# Fitting a nanobody to an Anabaena VapC toxin

A protein surface that mixes nonpolar and charged groups poses a double problem. Covering nonpolar side chains releases water favorably, but stripping water from a charge is costly unless the binder supplies a polar partner. The site considered here, on a type II toxin-antitoxin system VapC family toxin from an unclassified Anabaena, is such a surface.

Target sequence, possibly one domain of the protein: MKSEIIIDTSPLVAFIDKSDNFHEWTVEKWKNSRPPLFTCEAVIAESGFLLQNVHGGESAILSLLEAEVIKIPFNLSEEVTVIKQLMQQYQFPCL

Starting nanobody (VHH), 113 residues: QVQLVESGGGLVQPGRSLRLSCAASGYTRTPLYMAWYRQAPGKQRELVASILILGYTDYADSVKGRFTISRDNGKNTVYLQMNSLKPEDTAVYYCNVDNSDYWGQGTQVTVSS

This is the structural model for those sequences.
Amino acid sequence: MKSEIIIDTSPLVAFIDKSDNFHEWTVEKWKNSRPPLFTCEAVIAESGFLLQNVHGGESAILSLLEAEVIKIPFNLSEEVTVIKQLMQQYQFPCL
Amino acid sequence: QVQLVESGGGLVQPGRSLRLSCAASGYTRTPLYMAWYRQAPGKQRELVASILILGYTDYADSVKGRFTISRDNGKNTVYLQMNSLKPEDTAVYYCNVDNSDYWGQGTQVTVSS
């Protein structure tokens, strides 16, 4: 059975920023995952802020969204399990 | 469904170059991970090179400095530029996307004098 993967700000930033201390480890974890990786708007906004000074960082976030490698749950009735997990981790910001 | 079509193989002399390409059709989004594998007769399929959606690459030690993987995300296509070919590079080359169970027929590379 396929499990949904939830990503937080740290893994997203580490994937995009080659200078992050956890970059190589994160890359290996993502290689072994099956997209989409679920996240929320709060994580996207925070990641964009942290990546402002990383060349191409904000553009990379948008590319990952466009490719559906990362995804914000859209329909509550279809993605309730993922939304519940995001709400637990971020309380209310993901809604 | 997902179909993978490898091309660009052939018979070449040692020291020459080949460029392989693989198109993934039936994939509705851009793959996170694309890779080239190879399999010589009687051997297990081995990873040759891989590339992630943001361009991060990795190579088997036996091909570092000679092979270059690249991808065109708009076409869901992965390439392998193979320079300075050696007889030990002789194999059927396959591509894969997102570590899926889908495999194409592969493309034969033969390096022989």
């Amino acid at each position: 059975m396929k499990s949904e993967i939830i990503i937080d700000t740290s893994p997203l930033v580490a994937f995009i920023d080659k200078s992050d201390n956890f970059h190589e480890w994160t890359v290996e974890k993502w290689k072994n995952s099956r997209p989409p990786l679920f996240t929320c708007e709060a994580v996207i906004a925070e990641s964009g802020f942290l990546l402002q000074n990383v060349h191409g960082g904000e553009s990379a976030i948008l590319s990952l969204l466009e490719a559906e490698v990362i995804k914000i749950p859209f329909n509550l009735s279809e993605e309730v399990t993922v939304i519940k997990q995001l709400m637990q981790q971020y309380q209310f910001p993901c809604l | 469904q997902v179909q993978l079509v490898e091309s660009g193989g052939g018979l070449v002399q040692p020291g020459r170059s080949l460029r392989l390409s693989c198109a993934a059709s039936g994939y509705t989004r851009t793959p996170l991970y694309m890779a080239w594998y190879r399999q010589a007769p009687g051997k297990q399929r081995e990873l040759v090179a891989s590339i992630l959606i943001l361009g991060y690459t990795d190579y088997a030690d036996s091909v570092k400095g000679r092979f270059t993987i690249s991808r065109d995300n708009g076409k869901n296509t992965v390439y392998l530029q193979m320079n300075s070919l050696k007889p030990e590079d002789t194999a059927v080359y396959y591509c894969n996307v997102d570590n899926s169970d889908y495999w194409g027929q592969g493309t034969q590379v033969t390096v022989s004098s």

Numbering is sequential along each chain and follows no antibody scheme. The structures and the direction of every binding change are computed predictions, unconfirmed by measurement. Each design is built on and compared with the baseline, the best design so far.

At the start, the nanobody's first binding loop, CDR1, lies against target Trp30, Lys31, Pro35 and residues 67 to 69. CDR2 covers helical residues around target Phe15, and CDR3 hydrogen-bonds to the backbone of target Lys31.

## 1. Asp98Glu + Ser100Trp

The predicted affinity conferred by Asp98Glu + Ser100Trp exceeds that of the starting design. In CDR3, Ser100 only grazes target Arg34, whereas tryptophan rests against it. Position 98 gives up its faint contacts with target Arg34 and Pro35. An aromatic ring is a plausible partner for arginine, though the paired substitutions cannot be credited separately. Both enter the baseline.

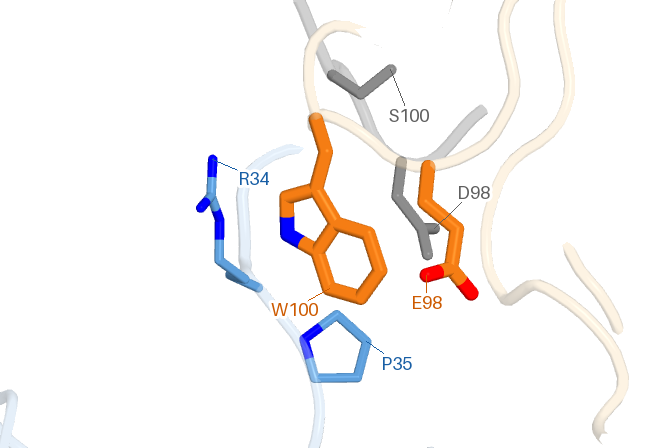
Asp98Glu + Ser100Trp near target Arg34 and Pro35, with old side chains in gray, new ones in orange and target residues in blue. Only one of the repeated predictions is pictured each time, with dashes for its possible hydrogen bonds; some don't hold up in repeat predictions, and the text doesn't count them.

## 2. Leu52Asp + Leu54Ala

If we introduce Leu52Asp + Leu54Ala, we expect much looser binding. In CDR2, Leu52 lies against target Phe15 and Lys31, while Leu54 nestles among target Phe15, Ile16, Ala60 and Leu64. The variant cannot be placed reliably on the target. Adding a charge and shortening a side chain probably leave this oily patch poorly covered. The baseline stands.

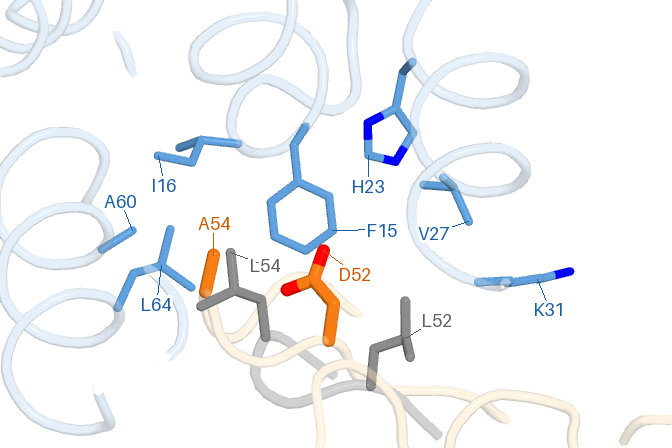
Leu52Asp + Leu54Ala with target Phe15, Ile16, Lys31, Ala60 and Leu64.

## 3. Leu32Phe + Trp100Ser

The prediction is that Leu32Phe + Trp100Ser weakens binding. In CDR1, phenylalanine keeps leucine's contacts with target Trp30, Pro35 and Val69 and also reaches target Phe15. However, binder Leu54 parts from target Ile16, and position 100 releases target Arg34. The larger ring may unsettle CDR2, the lost tryptophan may matter, or both. Neither substitution is kept.

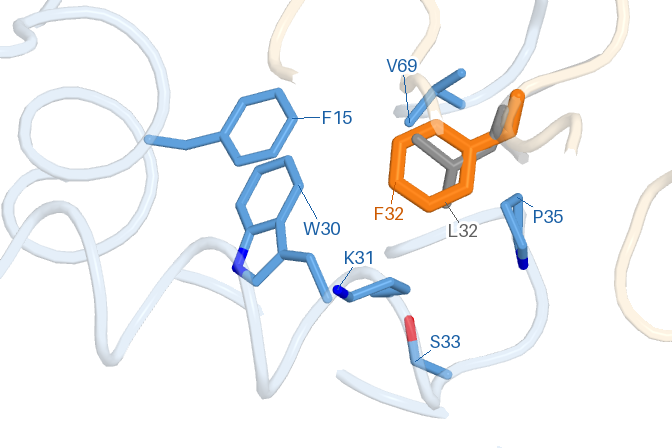
Leu32Phe among target Phe15, Trp30, Pro35 and Val69.

## 4. Thr30Ile + Ser50Thr

If you make Thr30Ile + Ser50Thr, predicted binding goes down. Ile30 in CDR1 sits more snugly against target Ala67 than threonine does, while position 50 in CDR2 still only skims target Lys31. Elsewhere, binder Tyr56 loses its packing with target Phe15 and Val27 and its hydrogen bond to the Phe15 backbone. These losses may outweigh the local gain, and the baseline is retained.

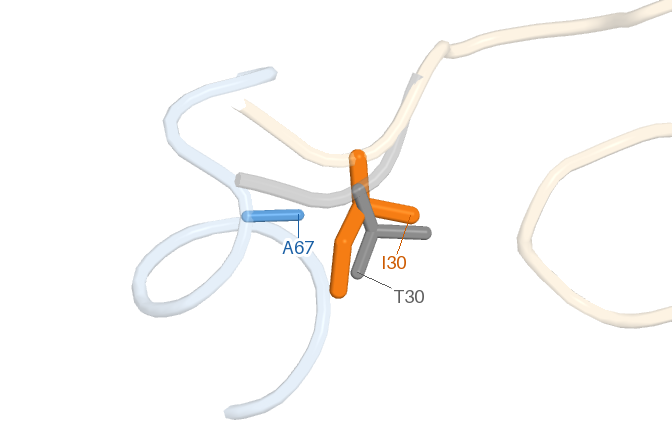
Thr30Ile beside target Ala67.

## 5. Leu32Lys + Tyr56Phe

The computed affinity conferred by Leu32Lys + Tyr56Phe falls far below the baseline's, and no dependable bound arrangement emerges. Lysine would bring a charge to the nonpolar contact with target Trp30, Pro35 and Val69. Phenylalanine keeps the ring at position 56 in CDR2 but lacks the hydroxyl that presumably bonds to the backbone of target Phe15 and Ile16. Either could be costly, and both are dropped.

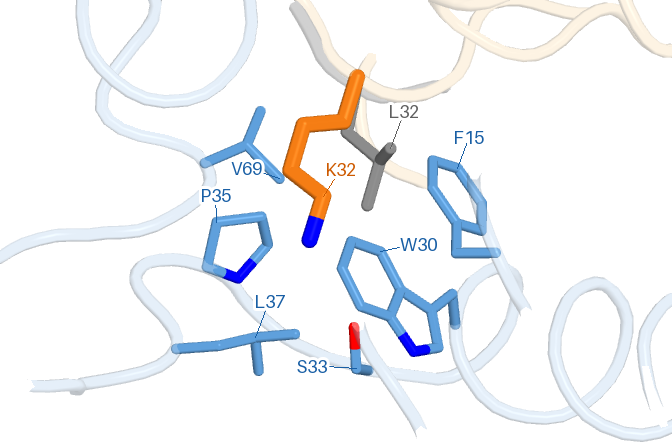
Leu32Lys laid onto the baseline's pose, near target Trp30, Pro35 and Val69.

## 6. Ser50Asp + Trp100Gln

If we introduce Ser50Asp + Trp100Gln, the model shows tighter binding. Where Ser50 hardly reaches target Lys31, aspartate presses against it and forms a salt bridge, joining binder Asp58 at that positive charge. Gln100 maintains the contact with target Arg34, which therefore needs no aromatic ring, although binder Arg29 leaves target Glu68. The new charge pair is a likely contributor, and both substitutions are carried forward.

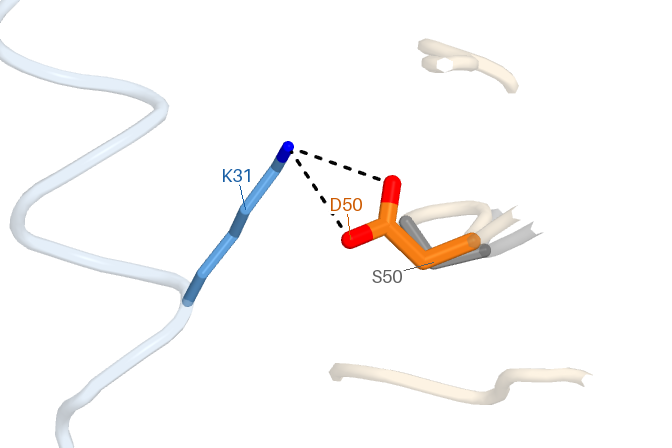
Ser50Asp beside target Lys31.

## 7. Tyr33Val + Tyr56Ile

The expectation is that Tyr33Val + Tyr56Ile weakens binding. Val33 in CDR1 scarcely reaches target Lys31, which tyrosine leans on. Tyr56 hydrogen-bonds to the target backbone and touches target Phe15, Lys18, His23 and Val27, but isoleucine retains only Val27. Binder Leu52 and Leu54 also lose some packing. The branched replacements seem too short for these roles, so both tyrosines stay.

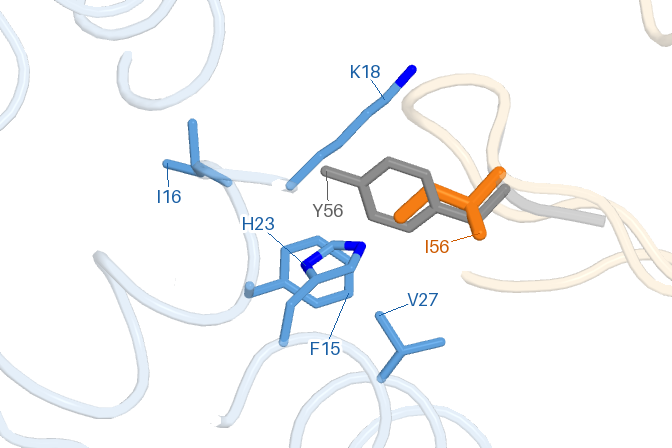
Tyr56Ile with target Phe15, Ile16, Lys18, His23 and Val27.

## 8. Arg29Gly + Gln100Ser

If you make Arg29Gly + Gln100Ser, modelled binding stays about where it is. Position 29 in CDR1 largely withdraws from target Ala67, while binder Thr30 settles against that alanine with a hydrogen bond between their backbones. Meanwhile, position 100 lets go of target Arg34, and binder Asp50 fits less closely against target Lys31. Gains and losses may cancel. The baseline is unchanged.

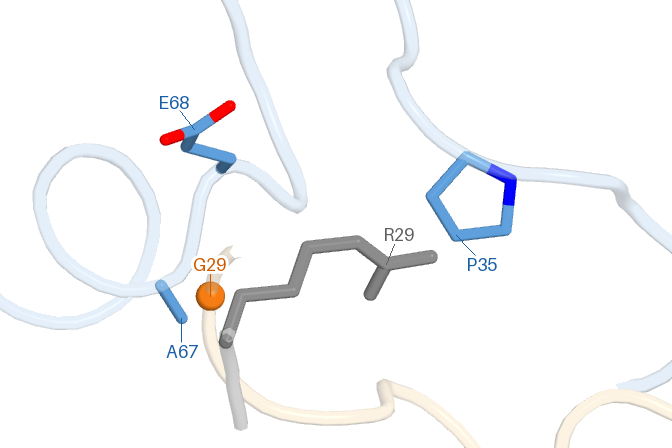
Arg29Gly near target Pro35, Ala67 and Glu68.

## 9. Thr30Ile + Leu54Tyr

The predicted affinity conferred by Thr30Ile + Leu54Tyr trails the baseline's by a wide margin. Ile30 closes in on target Ala67, but Tyr54 misses target Ile16, and binder Tyr56 loses both packing and hydrogen bonding with target Phe15. New contacts, including a hydrogen bond from binder Asn99 to target Asn32, do not compensate. Tyrosine may fit the leucine site poorly, although Ile30 also accompanies a Tyr56 disturbance in design 4. Neither is adopted.

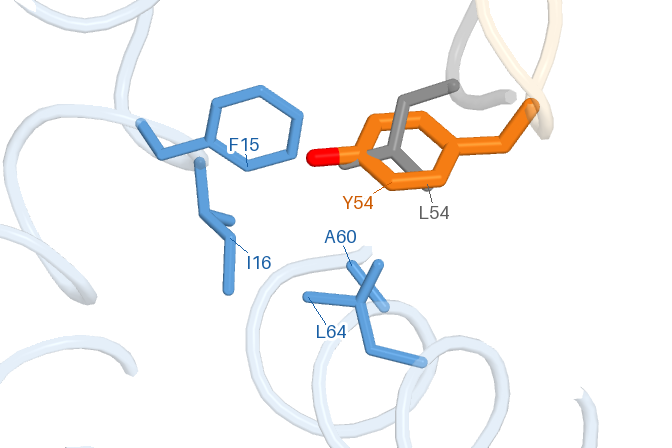
Leu54Tyr among target Phe15, Ile16, Ala60 and Leu64.

## 10. Tyr33Ala + Tyr56Asp

If we introduce Tyr33Ala + Tyr56Asp, we expect looser binding. Ala33 loses hold of target Lys31. Asp56 forms a salt bridge with target Lys18 and a hydrogen bond to target His23, and binder Arg29 pairs with target Glu68. Yet tyrosine's backbone hydrogen bonds and its contact with target Phe15 disappear. The new polar interactions apparently cannot repay the removal of both rings, and the baseline holds.

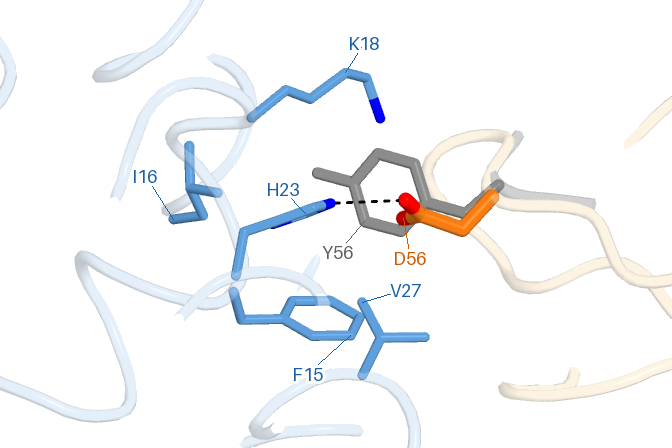
Tyr56Asp with target Phe15, Ile16, Lys18, His23 and Val27.

## 11. Leu54Asp + Glu98Lys

The prediction is that Leu54Asp + Glu98Lys greatly weakens binding, and the bound geometry becomes uncertain. Asp54 would bury a carboxylate among target Phe15, Ile16, Ala60 and Leu64, a likely penalty. Glu98 rests on target Pro35 in the baseline, and lysine there might be repelled by neighboring target Arg34. Both substitutions are discarded.

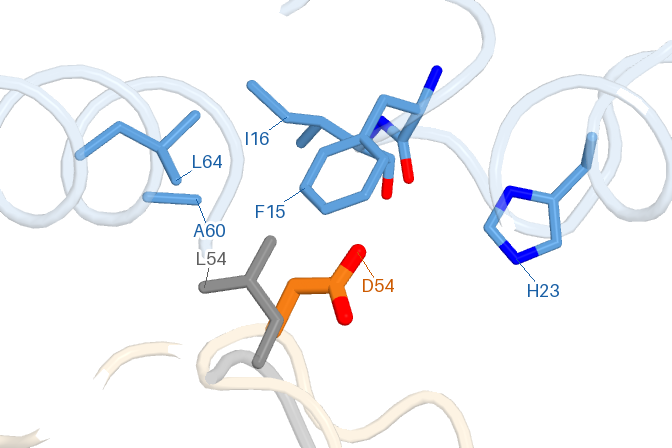
Leu54Asp with target Phe15, Ile16, His23, Ala60 and Leu64.

## 12. Tyr56Met + Asn99Trp

If you make Tyr56Met + Asn99Trp, computed binding drops sharply. Trp99 in CDR3 preserves asparagine's hydrogen bond to the backbone of target Lys31 and adds packing against target Lys31 and Arg34. Met56 still touches target Phe15 and Val27, but forfeits target Lys18, His23 and the backbone hydrogen bonds. Binder Asp50 and Leu54 also lose packing. The missing tyrosine, tryptophan's bulk or both may be responsible, and neither substitution survives.

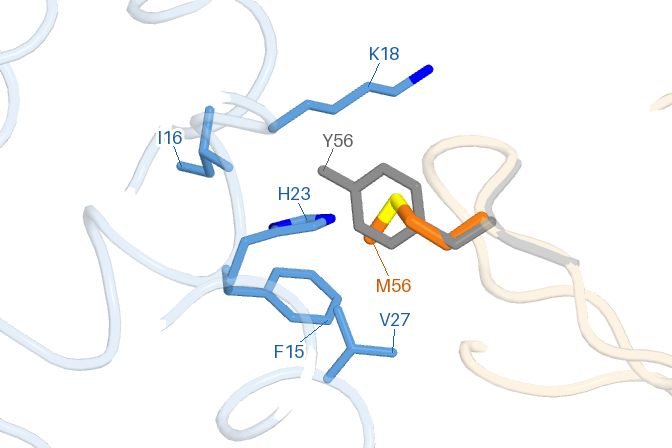
Tyr56Met near target Phe15, Ile16, Lys18, His23 and Val27.

## 13. Arg29Gly + Asn99Arg

The modelled affinity conferred by Arg29Gly + Asn99Arg exceeds that of the baseline. As in design 8, Gly29 barely reaches target Ala67, while binder Thr30 gains packing and a backbone hydrogen bond there. Arg99 gives up the hydrogen bond to target Lys31 and only brushes target Glu28, Lys31 and Asn32, so its own contacts do not explain the gain. Binder Asp101, however, now forms a salt bridge with target Arg34. The benefit may come from adjustments in the loops, and both substitutions join the baseline.

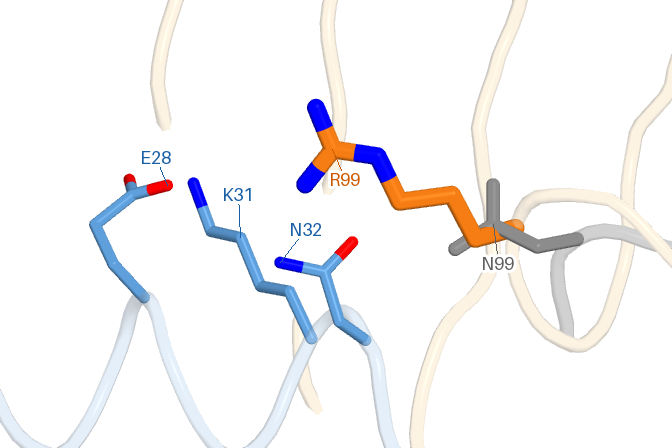
Asn99Arg near target Glu28, Lys31 and Asn32.

## 14. Leu32Ile + Ile53Phe

If we introduce Leu32Ile + Ile53Phe, the model shows looser binding. Ile32 adds target Ser33 and Leu37 to leucine's contacts. Phe53 in CDR2 lies against target Ser63, Leu64, Ala67 and Val69, a surface isoleucine only grazes, and binder Glu98 pairs with target Arg34. Binder Thr30, though, loses its grip on target Ala67, perhaps displaced by the ring. More contacts need not mean a better fit, and the baseline stands.

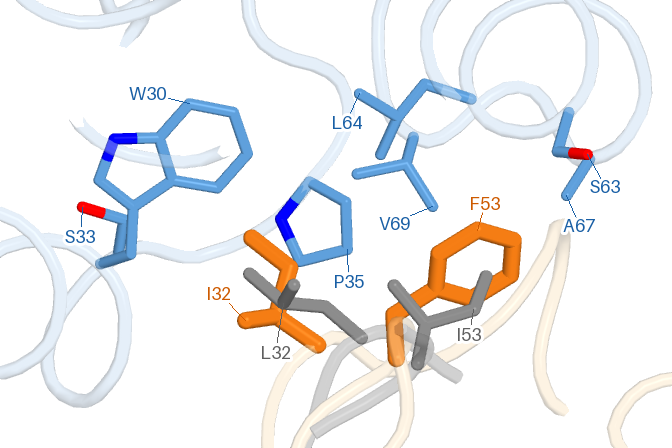
Leu32Ile + Ile53Phe with target Trp30, Pro35, Ser63, Leu64, Ala67 and Val69.

## 15. Leu54Val + Tyr56Ser

The expectation is that Leu54Val + Tyr56Ser severely weakens binding. Valine retains target Phe15 but no longer spans to target Ile16, Ala60 or Leu64. Serine reduces tyrosine's whole network to a glancing contact with target Lys18. Each keeps some of the original chemistry, a nonpolar branch or a hydroxyl, which suggests that reach matters too. Neither is kept.

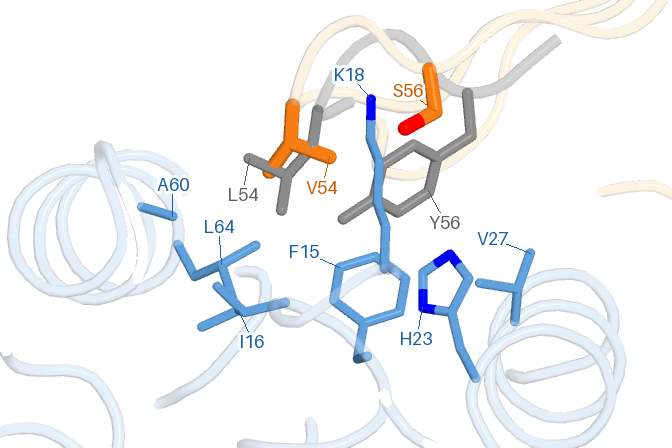
Leu54Val + Tyr56Ser with target Phe15, Ile16, Lys18, His23, Val27, Ala60 and Leu64.

## 16. Leu32Phe + Asp58Asn

If you make Leu32Phe + Asp58Asn, predicted binding goes down. Neutralizing Asp58 in CDR2 removes a like charge near target Glu28, but also the salt bridge to target Lys31. Phe32 again reaches target Phe15, while binder Thr30 separates from target Ala67 and binder Leu52 from target Val27. Crowding by the ring and the lost charge pair are both plausible causes. The baseline is retained.

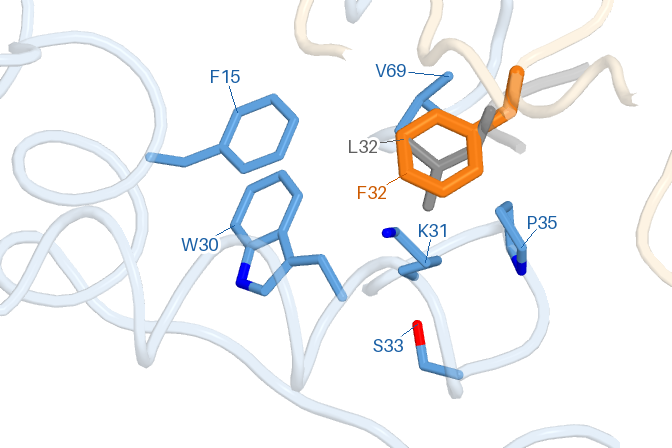
Leu32Phe beside target Phe15, Trp30, Pro35 and Val69.

## 17. Tyr33Gln + Leu52Arg

The computed affinity conferred by Tyr33Gln + Leu52Arg lags far behind the baseline's, with no trustworthy placement on the target. Both original side chains rest on target Lys31, and Leu52 also covers target Phe15 and Val27. Arginine would put a positive charge on that nonpolar surface beside a lysine, and glutamine offers less packing surface than tyrosine. Either could explain the loss, and both are rejected.

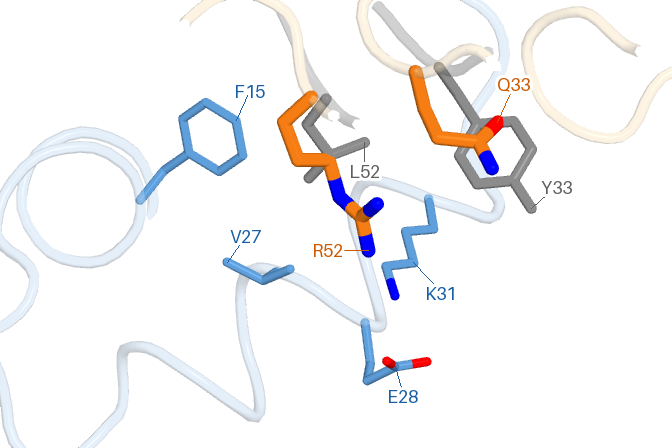
Tyr33Gln + Leu52Arg laid onto the baseline's pose, with target Phe15, Val27, Glu28 and Lys31.

## 18. Thr30Ala + Leu54Trp

If we introduce Thr30Ala + Leu54Trp, we expect far looser binding, and the complex is too uncertain to assign contacts. Alanine trims the side chain that meets target Ala67. Tryptophan, though hydrophobic, is probably too large for leucine's place among target Phe15, Ile16, Ala60 and Leu64. The baseline is unchanged.

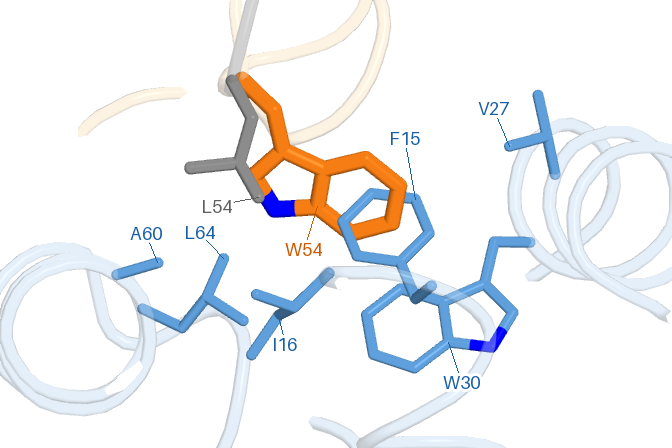
Leu54Trp laid onto the baseline's pose, among target Phe15, Ile16, Ala60 and Leu64.

## 19. Leu32Pro + Asp50Asn

The prediction is that Leu32Pro + Asp50Asn greatly weakens binding, leaving no well-defined complex. Proline restricts the backbone and may distort CDR1 where leucine meets target Trp30, Pro35 and Val69. Asparagine lacks the charge needed for the salt bridge to target Lys31. Neither is carried forward.

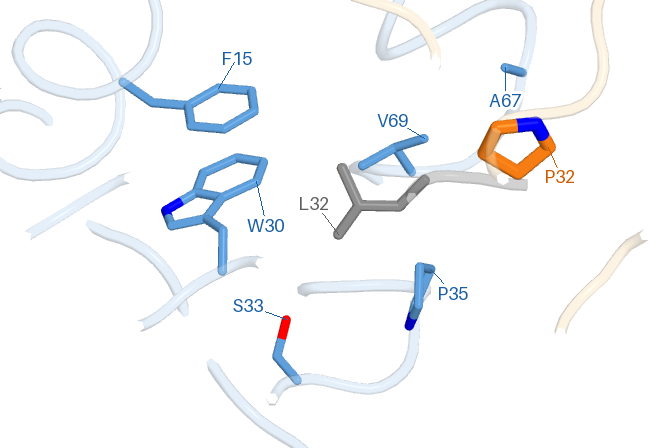
Leu32Pro near target Trp30, Pro35, Ala67 and Val69.

## What the target asks of a binder

The best design overall is design 13, which carries Arg29Gly + Ser50Asp + Asp98Glu + Asn99Arg + Ser100Gln relative to the start. It is predicted to bind far better than the starting nanobody, and its interface is modelled with confidence.

Final sequence: QVQLVESGGGLVQPGRSLRLSCAASGYTGTPLYMAWYRQAPGKQRELVADILILGYTDYADSVKGRFTISRDNGKNTVYLQMNSLKPEDTAVYYCNVERQDYWGQGTQVTVSS

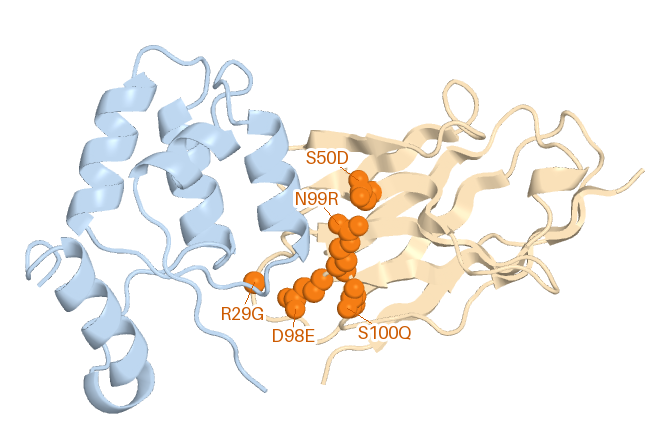
The final complex, with the target in pale blue, the binder in pale orange and side chains that differ from the start as orange spheres.

Because substitutions come in pairs, preferences at single positions remain inferences. The predictions favor a nonpolar core of leucine-sized side chains: binder Leu32 against target Trp30, Pro35 and Val69, binder Leu52 against target Phe15, Val27 and Lys31, and binder Leu54 among target Phe15, Ile16, Ala60 and Leu64. Beside them, binder Tyr56 combines ring packing with hydrogen bonds to the target backbone. Every design that alters one of these positions fares worse.

Around the core, the predictions favor acidic partners for the target's positive charges. Binder Asp50 and Asp58 pair with target Lys31, which binder Tyr33 also flanks, and binder Asp101 pairs with target Arg34. Glycine at binder position 29 accompanies a backbone hydrogen bond between binder Thr30 and target Ala67, and CDR3 positions 98 to 100 offer some room for variation.

The predictions disfavor charge or proline in the core, rings or shorter side chains in place of its leucines, and new peripheral contacts gained at the expense of the hydrogen bonds made by binder Tyr56 and Thr30.